Researcher: How does an antibody grip a patch of helix and loops where acidic and basic side chains sit among hydrophobic ones? Burying a charge costs it its water, so the binder has to offer something in return. The target is a Nocardia protein containing an Activator of Hsp90 ATPase homologue 1/2-like C-terminal domain.

Target sequence: MCDTATAIELDHYYPHPPEKVWRALTAPTLMAQWMMEPIGFEPLAGNTFEMRTRPMPGQDFSGHIHGEVLEAVAPELLRMTWNDARSDTPTGWIITWQLRPEGHGTRILFSHTGFAPDYPLMQRARSIMSPGWAAMLDNLDTVLTRAN

Starting antibody Fv: VH: DVQLQESGPSLVKPSQTLSLTCSVTGDSITSDLWSWIRKFPGNRLEYMGYVLGQGGTEYNPSLKSRISITRDTSKNQYYLDLNSVTTEDTATYYCANLLGGYWGQGTLVTVSA VL: DIVLTQSPATLSVTPGNSVSLSCRASQSVRNYLHWYQQKSHESPRLLIKAATTRASGIPSRFSGSGSGTDFTLSINSVETEDFGMYFCQQLYPLPITFGGGTKLEIK

Here is the predicted structure of the unmutated complex.
């Protein structure tokens, strides 16, 4: 499949309607079950939020996420920034969730962009984060199966 | 503590492939960036390339047509293959994690008829 | 490719005195620069990461400064165990390159 040094791109099908998938992506209590608990998140352009994840030692990344919703079009598109809340230097990272109806279900096209190809620390980060995002998309399947 | 150790032949004939192994202990290679470097007679250091623990590679353009770096996560090892060597490839070869600054002890490889 | 030029090539010093070693990059590498010590028959030892951050276990007499194109490794009150080779390494952009080194020797 396409492997670019600038992005993580993932594709995952869910046998659930787009509105249900959208709710799991955007409701904080559901987000906490498959990814991370957000603070202050709302799916509205301009809204800022924070999350906690594990630090990446040697990557100069504290594990405190600060993000801003750039675009939210329910139930189709969520786009956001992804920065270190403890750093004044922006990552340039953009997370995009695109939901497409497919049969009786939904396909998510996920991307995480902004990895500089000639920057070894970002390439190490891309290598660390790619399986992490994939695991979170798998967890979302479990959460959707249990949610009504 | 992370430790790296090179192994492989000390003598390789011209036109053959130089193959080296780096054994890593004290940490898993699955999530990091793992490099090969060589030091020529006269003490010049040259970065050769890296492999990411998840599989992606990057090679110095000076070597790109001749180099391959691979890894085996089950053995916690990564490898250098340098094709079509000449006497100009005689050097001390190091494996290293250049982001963390951890280096192996180095192994001298002589290319001679 | 980024050229890292180290000066002087050899630096003679009496133990107890302080020295500064220079690394100059041909274009900005921001703060993405490591300093190493390598003694005869040993592996390189990381001293300073990211231009200014002392690596774990490195004595406080070692310090790094600079950004962009001009970097300095300072050793206050040189000790006999400090004699050997010192080199810099830039970390961005690819390909990674190294300086030619400075030999620190007893005067």
């Amino acid at each position: 499949m396409c492997d670019t040094a600038t992005a993580i791109e993932l594709d995952h099908y869910y046998p659930h309607p787009p509105e249900k998938v959208w709710r799991a992506l955007t409701a904080p209590t559901l987000m906490a079950q498959w990814m991370m608990e957000p603070i202050g998140f709302e799916p509205l352009a301009g809204n800022t939020f924070e999350m906690r994840t594990r630090p990446m030692p040697g990557q100069d990344f504290s594990g405190h996420i600060h993000g801003e919703v750039l675009e939210a079009v329910a139930p189709e598109l969520l786009r956001m920034t992804w920065n270190d809340a403890r750093s004044d230097t922006p990552t340039g990272w953009i997370i995009t969730w695109q939901l497409r109806p497919e049969g009786h279900g939904t396909r998510i096209l996920f991307s995480h962009t902004g990895f500089a190809p000639d920057y070894p620390l970002m390439q190490r980060a891309r290598s660390i984060m790619s399986p992490g995002w994939a695991a979170m998309l798998d967890n979302l399947d479990t959460v959707l199966t249990r949610a009504n | 503590d992370v430790q790296l150790q090179e192994s492989g032949p000390s003598l390789v004939k011209p036109s053959q492939t130089l193959s080296l192994t780096c054994s890593v202990t004290g940490d898993s290679i699955t999530s990091d960036l793992w490099s090969w470097i060589r030091k020529f007679p006269g003490n010049r250091l040259e970065y050769m390339g890296y492999v990411l623990g998840q599989g992606g590679t990057e090679y110095n353009p000076s070597l790109k047509s001749r180099i391959s770096i691979t890894r085996d996560t089950s053995k916690n090892q990564y490898y250098l293959d340098l094709n079509s060597v000449t006497t100009e490839d005689t050097a001390t070869y190091y494996c290293a994690n250049l982001l963390g600054g951890y280096w192996g002890q180095g192994t001298l490889v002589t290319v001679s008829a | 490719d980024i050229v890292l030029t180290q000066s002087p090539a050899t630096l003679s010093v009496t133990p107890g005195n302080s020295v500064s070693l220079s690394c100059r990059a041909s274009q900005s590498v921001r703060n993405y620069l490591h300093w190493y010590q390598q003694k005869s028959h040993e592996s390189p030892r990381l001293l300073i990461k990211a231009a200014t951050t002392r690596a774990s276990g490195i004595p406080s007499r070692f310090s790094g400064s600079g950004s962009g194109t001009d970097f300095t490794l300072s050793i206050n009150s040189v000790e006999t165990e400090d004699f050997g080779m010192y080199f810099c390494q830039q970390l961005y952009p690819l390909p990674i390159t190294f300086g030619g080194g400075t030999k620190l020797e007893i005067k």

Modeller: The structures here are modelled, and every verdict on binding is a prediction drawn from them, with nothing measured. HC and LC mark the binder's heavy and light chains, and numbering runs sequentially along each chain.

Researcher: HC Asp32, in CDR-H1, forms a salt bridge with target Arg124, and LC Pro93, in CDR-L3, rests against target Asp118. What happens with methionine in place of both?

Modeller: The predicted effect is strongly negative, and the candidate has no reliable docking arrangement. Methionine cannot pair with arginine's charge, so the missing salt bridge is a plausible cause, though the two mutations cannot be separated here. The starting design remains the parent sequence.

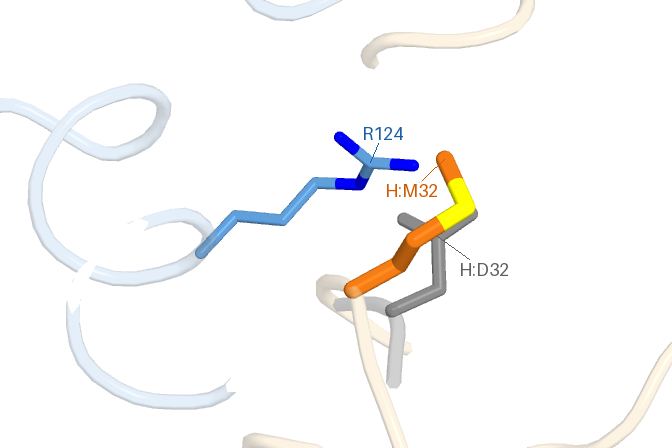
Methionine in place of HC Asp32, overlaid on the earlier pose near target Arg124, with the old side chain gray, the new one orange and the target blue. The close-ups each come from a single predicted structure, whose polar contacts are dashed; the text counts only contacts that most of the models share.

Researcher: HC Leu33 touches target Pro120, while HC Leu99, in CDR-H3, lies against target Pro120, Leu121 and Arg124. What about tyrosine in place of Leu33 and threonine in place of Leu99?

Modeller: That candidate is predicted to bind worse and is set aside. It docks elsewhere, with both new residues against target Pro17 and His104, and the tyrosine hydrogen bonding to the backbone of target Glu102, Gly103 and Gly105. Replacing both leucines may spoil the fit to the original patch.

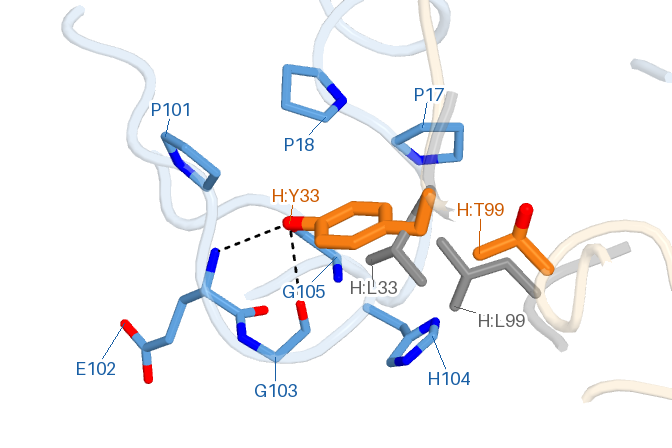
Tyrosine in place of HC Leu33 and threonine in place of HC Leu99, with the old binder overlaid on the new pose near target Pro17 and His104.

Researcher: LC Tyr92 contacts target Asp118 and Tyr119. LC Leu94 touches target Asp118 and Pro120 and shares a backbone hydrogen bond with Asp118. Suppose asparagine goes in place of each.

Modeller: The pair is predicted to weaken binding, so the parent sequence stands. LC Asn94 keeps the leucine's contacts, but LC Asn92 reaches only target Tyr119. LC Tyr32 shifts from target Tyr119 to Leu121, and HC Leu99 leaves target Pro120. Two small polar side chains probably cover this surface less well.

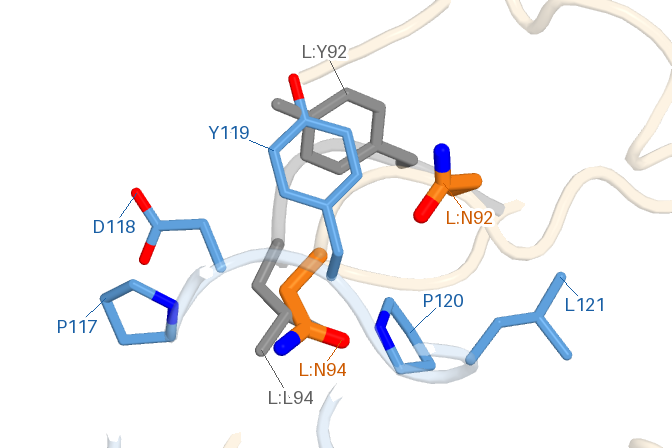
Asparagine in place of LC Tyr92 and LC Leu94, beside target Asp118, Tyr119 and Pro120.

Researcher: HC Glu58, in CDR-H2, has no consistent contact with the target. How does phenylalanine in place of Glu58 fare alongside arginine in place of LC Pro93, the neighbour of target Asp118?

Modeller: The predicted effect is positive, and both mutations enter the parent sequence. LC Arg93 lies along target Asp118 and Tyr119 and forms a salt bridge with the aspartate. HC Tyr50 now meets target Gln123, LC Tyr32 trades target Tyr119 for Leu121 and a hydrogen bond to Asp60, and HC Leu99 loses target Pro120. HC Phe58 still makes no lasting contact, which makes the arginine the likelier contributor, although this pair cannot establish that.

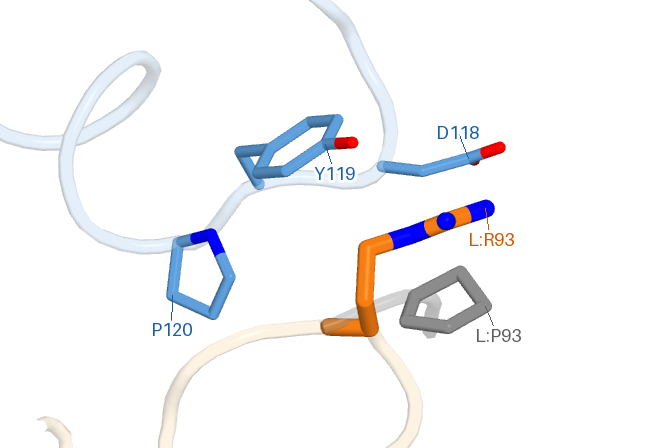
Arginine in place of LC Pro93, beside target Asp118, Tyr119 and Pro120.

Researcher: Given that salt bridge to target Asp118, what does lysine in place of LC Arg93 do?

Modeller: Predicted binding is essentially unchanged, and arginine stays. Lysine touches target Tyr119 without forming the bridge. That particular bond seems dispensable, and a long, positively charged side chain may be enough.

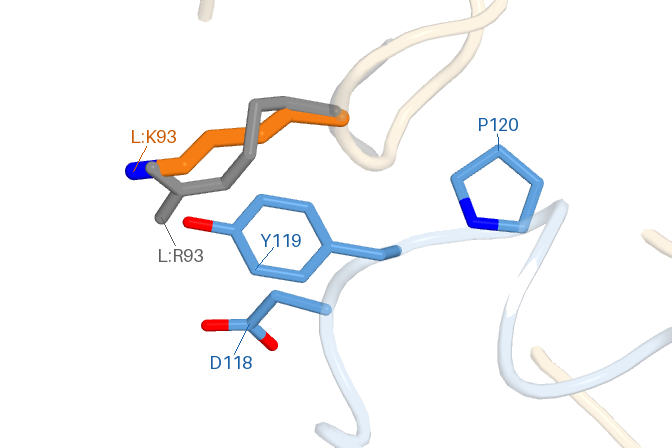
Lysine in place of LC Arg93, beside target Asp118, Tyr119 and Pro120.

Researcher: HC Tyr50 leans on target Gln123, and LC Tyr92 on target Tyr119. What about arginine in place of Tyr50 with phenylalanine in place of Tyr92?

Modeller: This candidate is predicted to bind much worse and is dropped. LC Phe92 keeps its contact, but HC Arg50 only grazes target Pro117 and Gln123. HC Leu52 loses target Ser127 and HC Gln54 loses target Pro131, though HC Leu99 regains target Pro120. An unpaired charge may unsettle CDR-H2, but the lost hydroxyl at LC 92 could also matter.

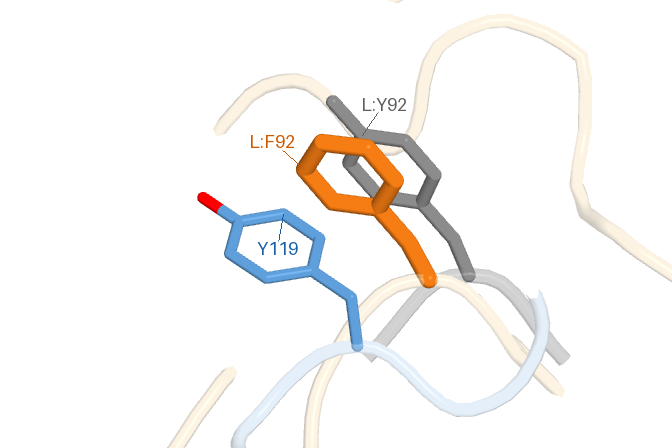
Phenylalanine in place of LC Tyr92, beside target Tyr119.

Researcher: HC Leu99 currently sits against target Leu121 and Arg124. What follows from glycine in place of Leu99?

Modeller: The mutation is predicted to strengthen binding and is carried forward. Glycine only brushes target Pro57, Gly58 and Arg124. Elsewhere, HC Asp32 gains a contact with target Ile128, and both it and HC Gln54 gain hydrogen bonds with target Ser127. Gln54 gives up target Pro131, and LC Tyr32 loses its bond to target Asp60. Less bulk, or a more flexible loop, may let the heavy chain settle better against the helix.

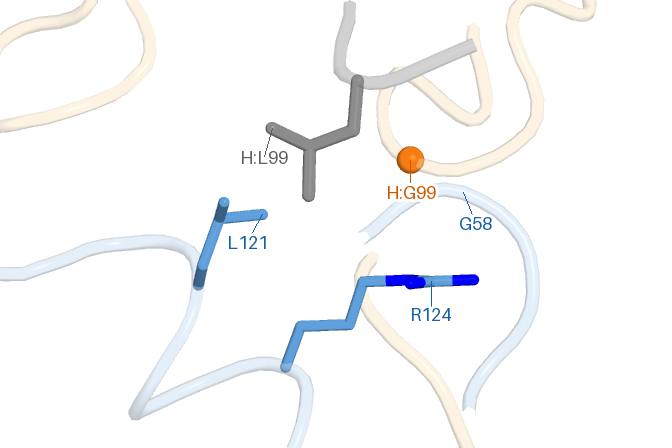
Glycine in place of HC Leu99, near target Gly58, Leu121 and Arg124.

Researcher: In this parent sequence, HC Leu33 contacts target Arg124. How about tyrosine in place of Leu33 on its own?

Modeller: The predicted effect is large and negative, so leucine stays. Tyrosine still touches Arg124, but HC Gln54 loses its bond to the backbone of target Ser127, and LC Arg30 no longer rests on target Thr89. The larger ring may nudge the binder out of position.

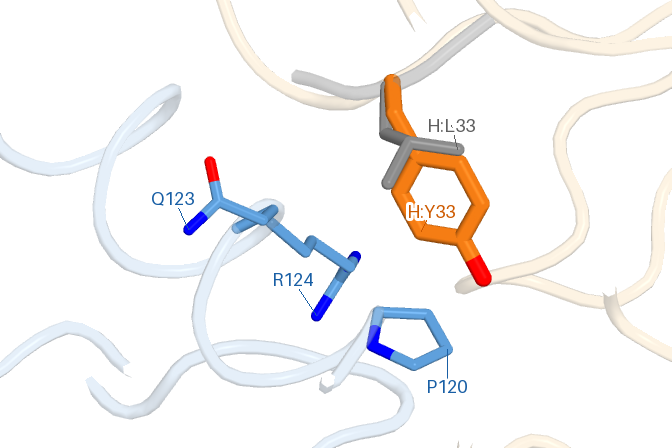
Tyrosine in place of HC Leu33, near target Pro120, Gln123 and Arg124.

Researcher: And threonine in place of HC Leu33, at that same contact with target Arg124?

Modeller: It is predicted to weaken binding greatly, and leucine is again retained. The short, polar threonine hardly reaches Arg124. Together with the tyrosine result, this suggests a space suited to a medium-sized hydrophobic side chain, perhaps lying along arginine's hydrocarbon stem.

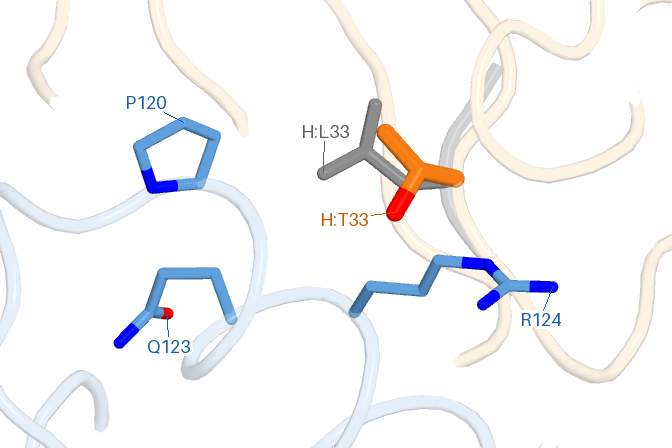
Threonine in place of HC Leu33, near target Pro120, Gln123 and Arg124.

Researcher: HC Gly100 only skims target Arg124, and LC Tyr92 rests on target Tyr119. What happens with aspartate in place of both?

Modeller: The candidate is predicted to bind better and becomes the parent sequence. HC Asp100 forms a salt bridge with target Arg124, joining HC Asp32. LC Asp92 has only glancing contact with target Asp118, Tyr119 and Pro120. HC Gly53 loses a backbone hydrogen bond to target Ser127, and LC Arg30 parts from target Thr89. The added charge pairing may outweigh those losses, but neither mutation is seen alone.

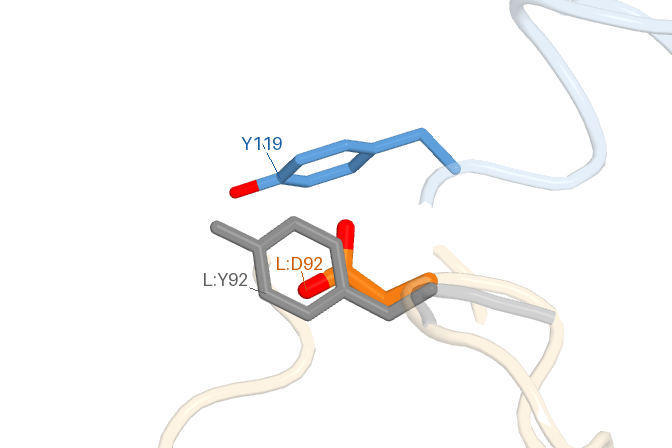
Aspartate in place of LC Tyr92, beside target Tyr119.

Researcher: LC Leu91 touches target Leu121, and LC Leu94 still holds target Asp118 and Pro120. What about phenylalanine in place of Leu91 and asparagine in place of Leu94?

Modeller: Here the predicted effect is negative, and neither is kept. Both positions retain their partners, while HC Ser31 gains target Pro131 and HC Gly53 recovers its bond to target Ser127, so the contacts do not explain the decline. Both candidates carrying LC Asn94 fare worse, which hints at a preference for leucine, although each has another mutation.

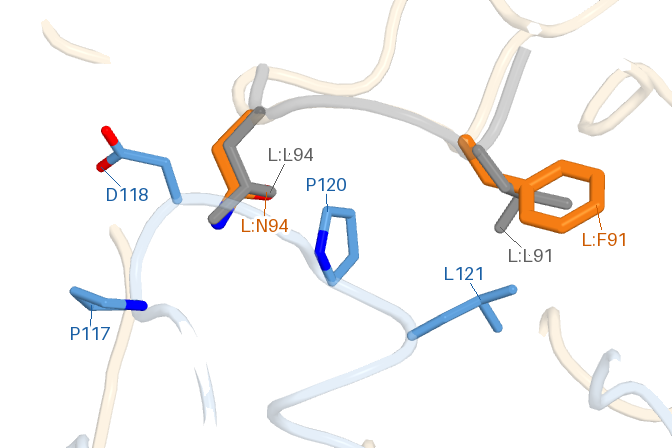
Phenylalanine in place of LC Leu91 and asparagine in place of LC Leu94, near target Asp118, Pro120 and Leu121.

Researcher: HC Gln54 hydrogen bonds with target Ser127, and HC Asp100 pairs with target Arg124. Suppose we have histidine in place of Gln54 and tyrosine in place of Asp100.

Modeller: The predicted effect is about neutral, leaving the parent sequence as it is. HC His54 lightly brushes target Asp3, Arg126 and Ser127, and HC Tyr100 lies against target Pro57. HC Gly53 regains its bond to target Ser127, while HC Leu33 loses target Pro120. Either the new contacts compensate, or the polar bonds they replace contribute little.

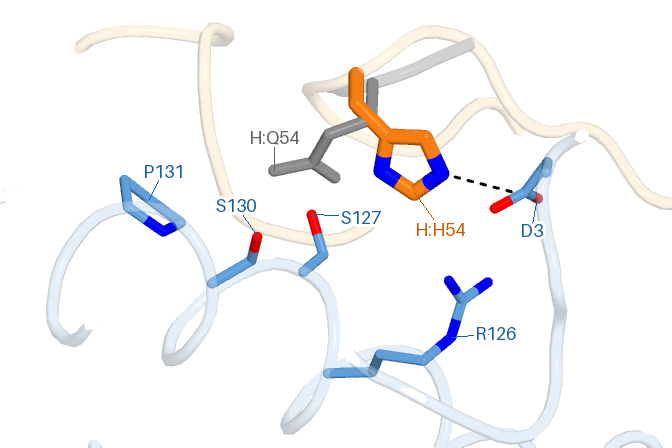
Histidine in place of HC Gln54, near target Asp3, Arg126 and Ser127.

Researcher: LC Arg93 now contacts just target Tyr119. What about proline in place of Arg93, restoring the starting residue?

Modeller: The reversion is predicted to bind far worse, so arginine remains. Proline touches Tyr119 too, and the contacts offer no explanation. Since lysine is tolerated in an earlier parent sequence, the position may favor positive charge near target Asp118, or a backbone free of proline's constraint.

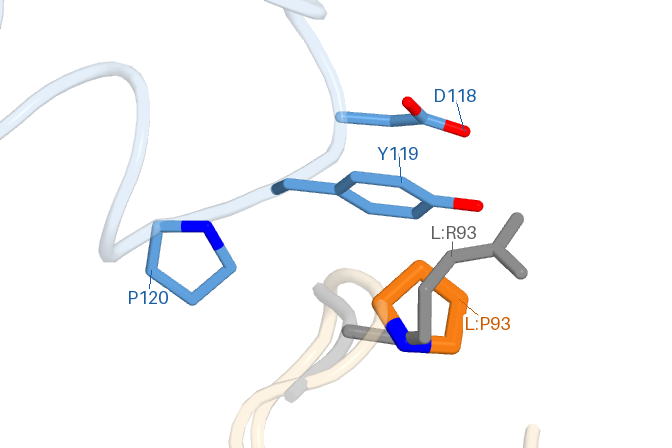
Proline in place of LC Arg93, beside target Asp118, Tyr119 and Pro120.

Researcher: HC Asp32 has its salt bridge to target Arg124, a contact with Ile128 and a backbone hydrogen bond to Ser127. What does serine in place of Asp32 do?

Modeller: Serine is predicted to weaken binding and is not adopted. It keeps the backbone bond and hydrogen bonds to target Arg124, and HC Gly53 bonds to target Ser127 again, but the salt bridge and the Ile128 contact are gone. A neutral hydrogen bond seems an incomplete substitute for charge pairing, which also fits the methionine candidate.

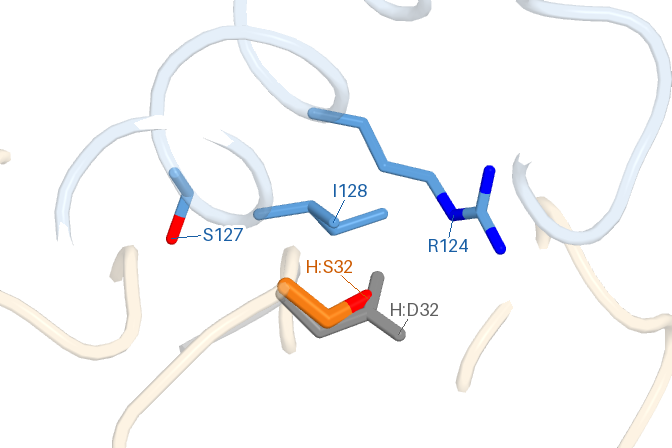
Serine in place of HC Asp32, near target Arg124, Ser127 and Ile128.

Researcher: HC Tyr50 now only grazes target Gln123, and LC Ile96 sits against target Pro120. How about asparagine in place of Tyr50 with aspartate in place of Ile96?

Modeller: The predicted effect is strongly negative, and the parent sequence is retained. The binder adopts a different pose, in which HC Asn50 hydrogen bonds to target Arg86 and LC Asp96 forms a salt bridge with it. A charge beside the nonpolar ring of target Pro120 may disfavor the original pose, as may losing the tyrosine.

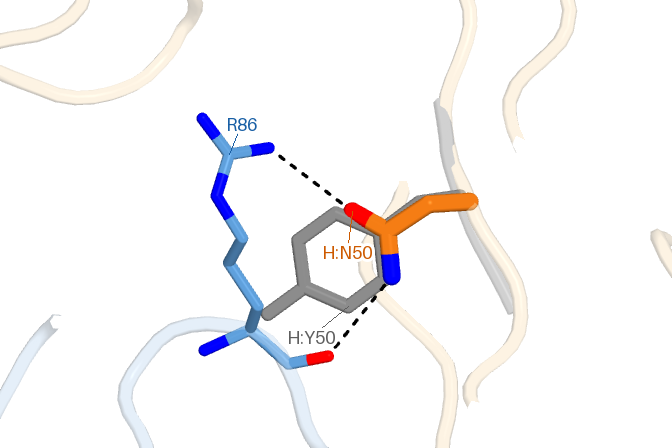
Asparagine in place of HC Tyr50, with the old binder overlaid on the new pose near target Arg86.

Researcher: Which design comes out best overall?

Modeller: Its HC has phenylalanine in place of Glu58, glycine in place of Leu99 and aspartate in place of Gly100. Its LC has aspartate in place of Tyr92 and arginine in place of Pro93. It is predicted to bind far better than the start, with a confidently modelled interface.

Final sequence: VH: DVQLQESGPSLVKPSQTLSLTCSVTGDSITSDLWSWIRKFPGNRLEYMGYVLGQGGTFYNPSLKSRISITRDTSKNQYYLDLNSVTTEDTATYYCANLGDGYWGQGTLVTVSA VL: DIVLTQSPATLSVTPGNSVSLSCRASQSVRNYLHWYQQKSHESPRLLIKAATTRASGIPSRFSGSGSGTDFTLSINSVETEDFGMYFCQQLDRLPITFGGGTKLEIK

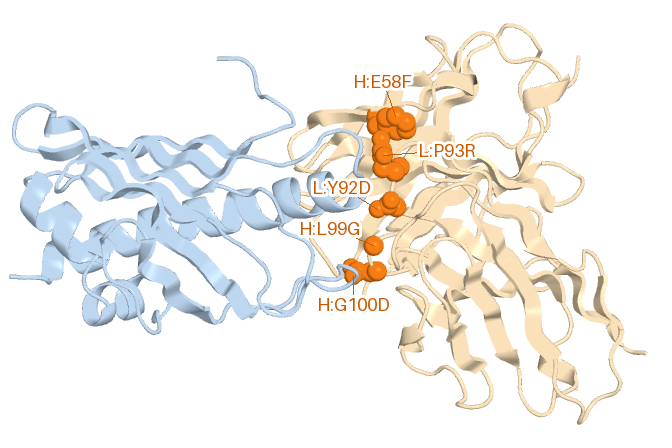
The whole final complex, with the target pale blue, the binder pale orange and the side chains that differ from the start as orange spheres.

Researcher: So what does this target want from a binder?

Modeller: The predictions favor surrounding target Arg124 with an acidic side chain at HC 32 and a leucine-sized hydrophobic one at HC 33. HC Asp100 adds a salt bridge but appears replaceable, and glycine suits HC 99 better than leucine. HC Leu52 and Gln54 cover the helix around target Ser127, though the glutamine also seems replaceable.

On the light chain, they favor arginine or lysine at LC 93, beside target Asp118 and Tyr119. Aliphatic residues at LC 91, 94 and 96 cover target Pro120 and Leu121, with the backbone of LC 94 bonded to target Asp118.

They argue against proline at LC 93, tyrosine or threonine at HC 33, and removing the charge at HC 32. Replacing HC Tyr50 or making LC 94 or 96 polar also looks unfavorable, though that evidence comes only from paired mutations.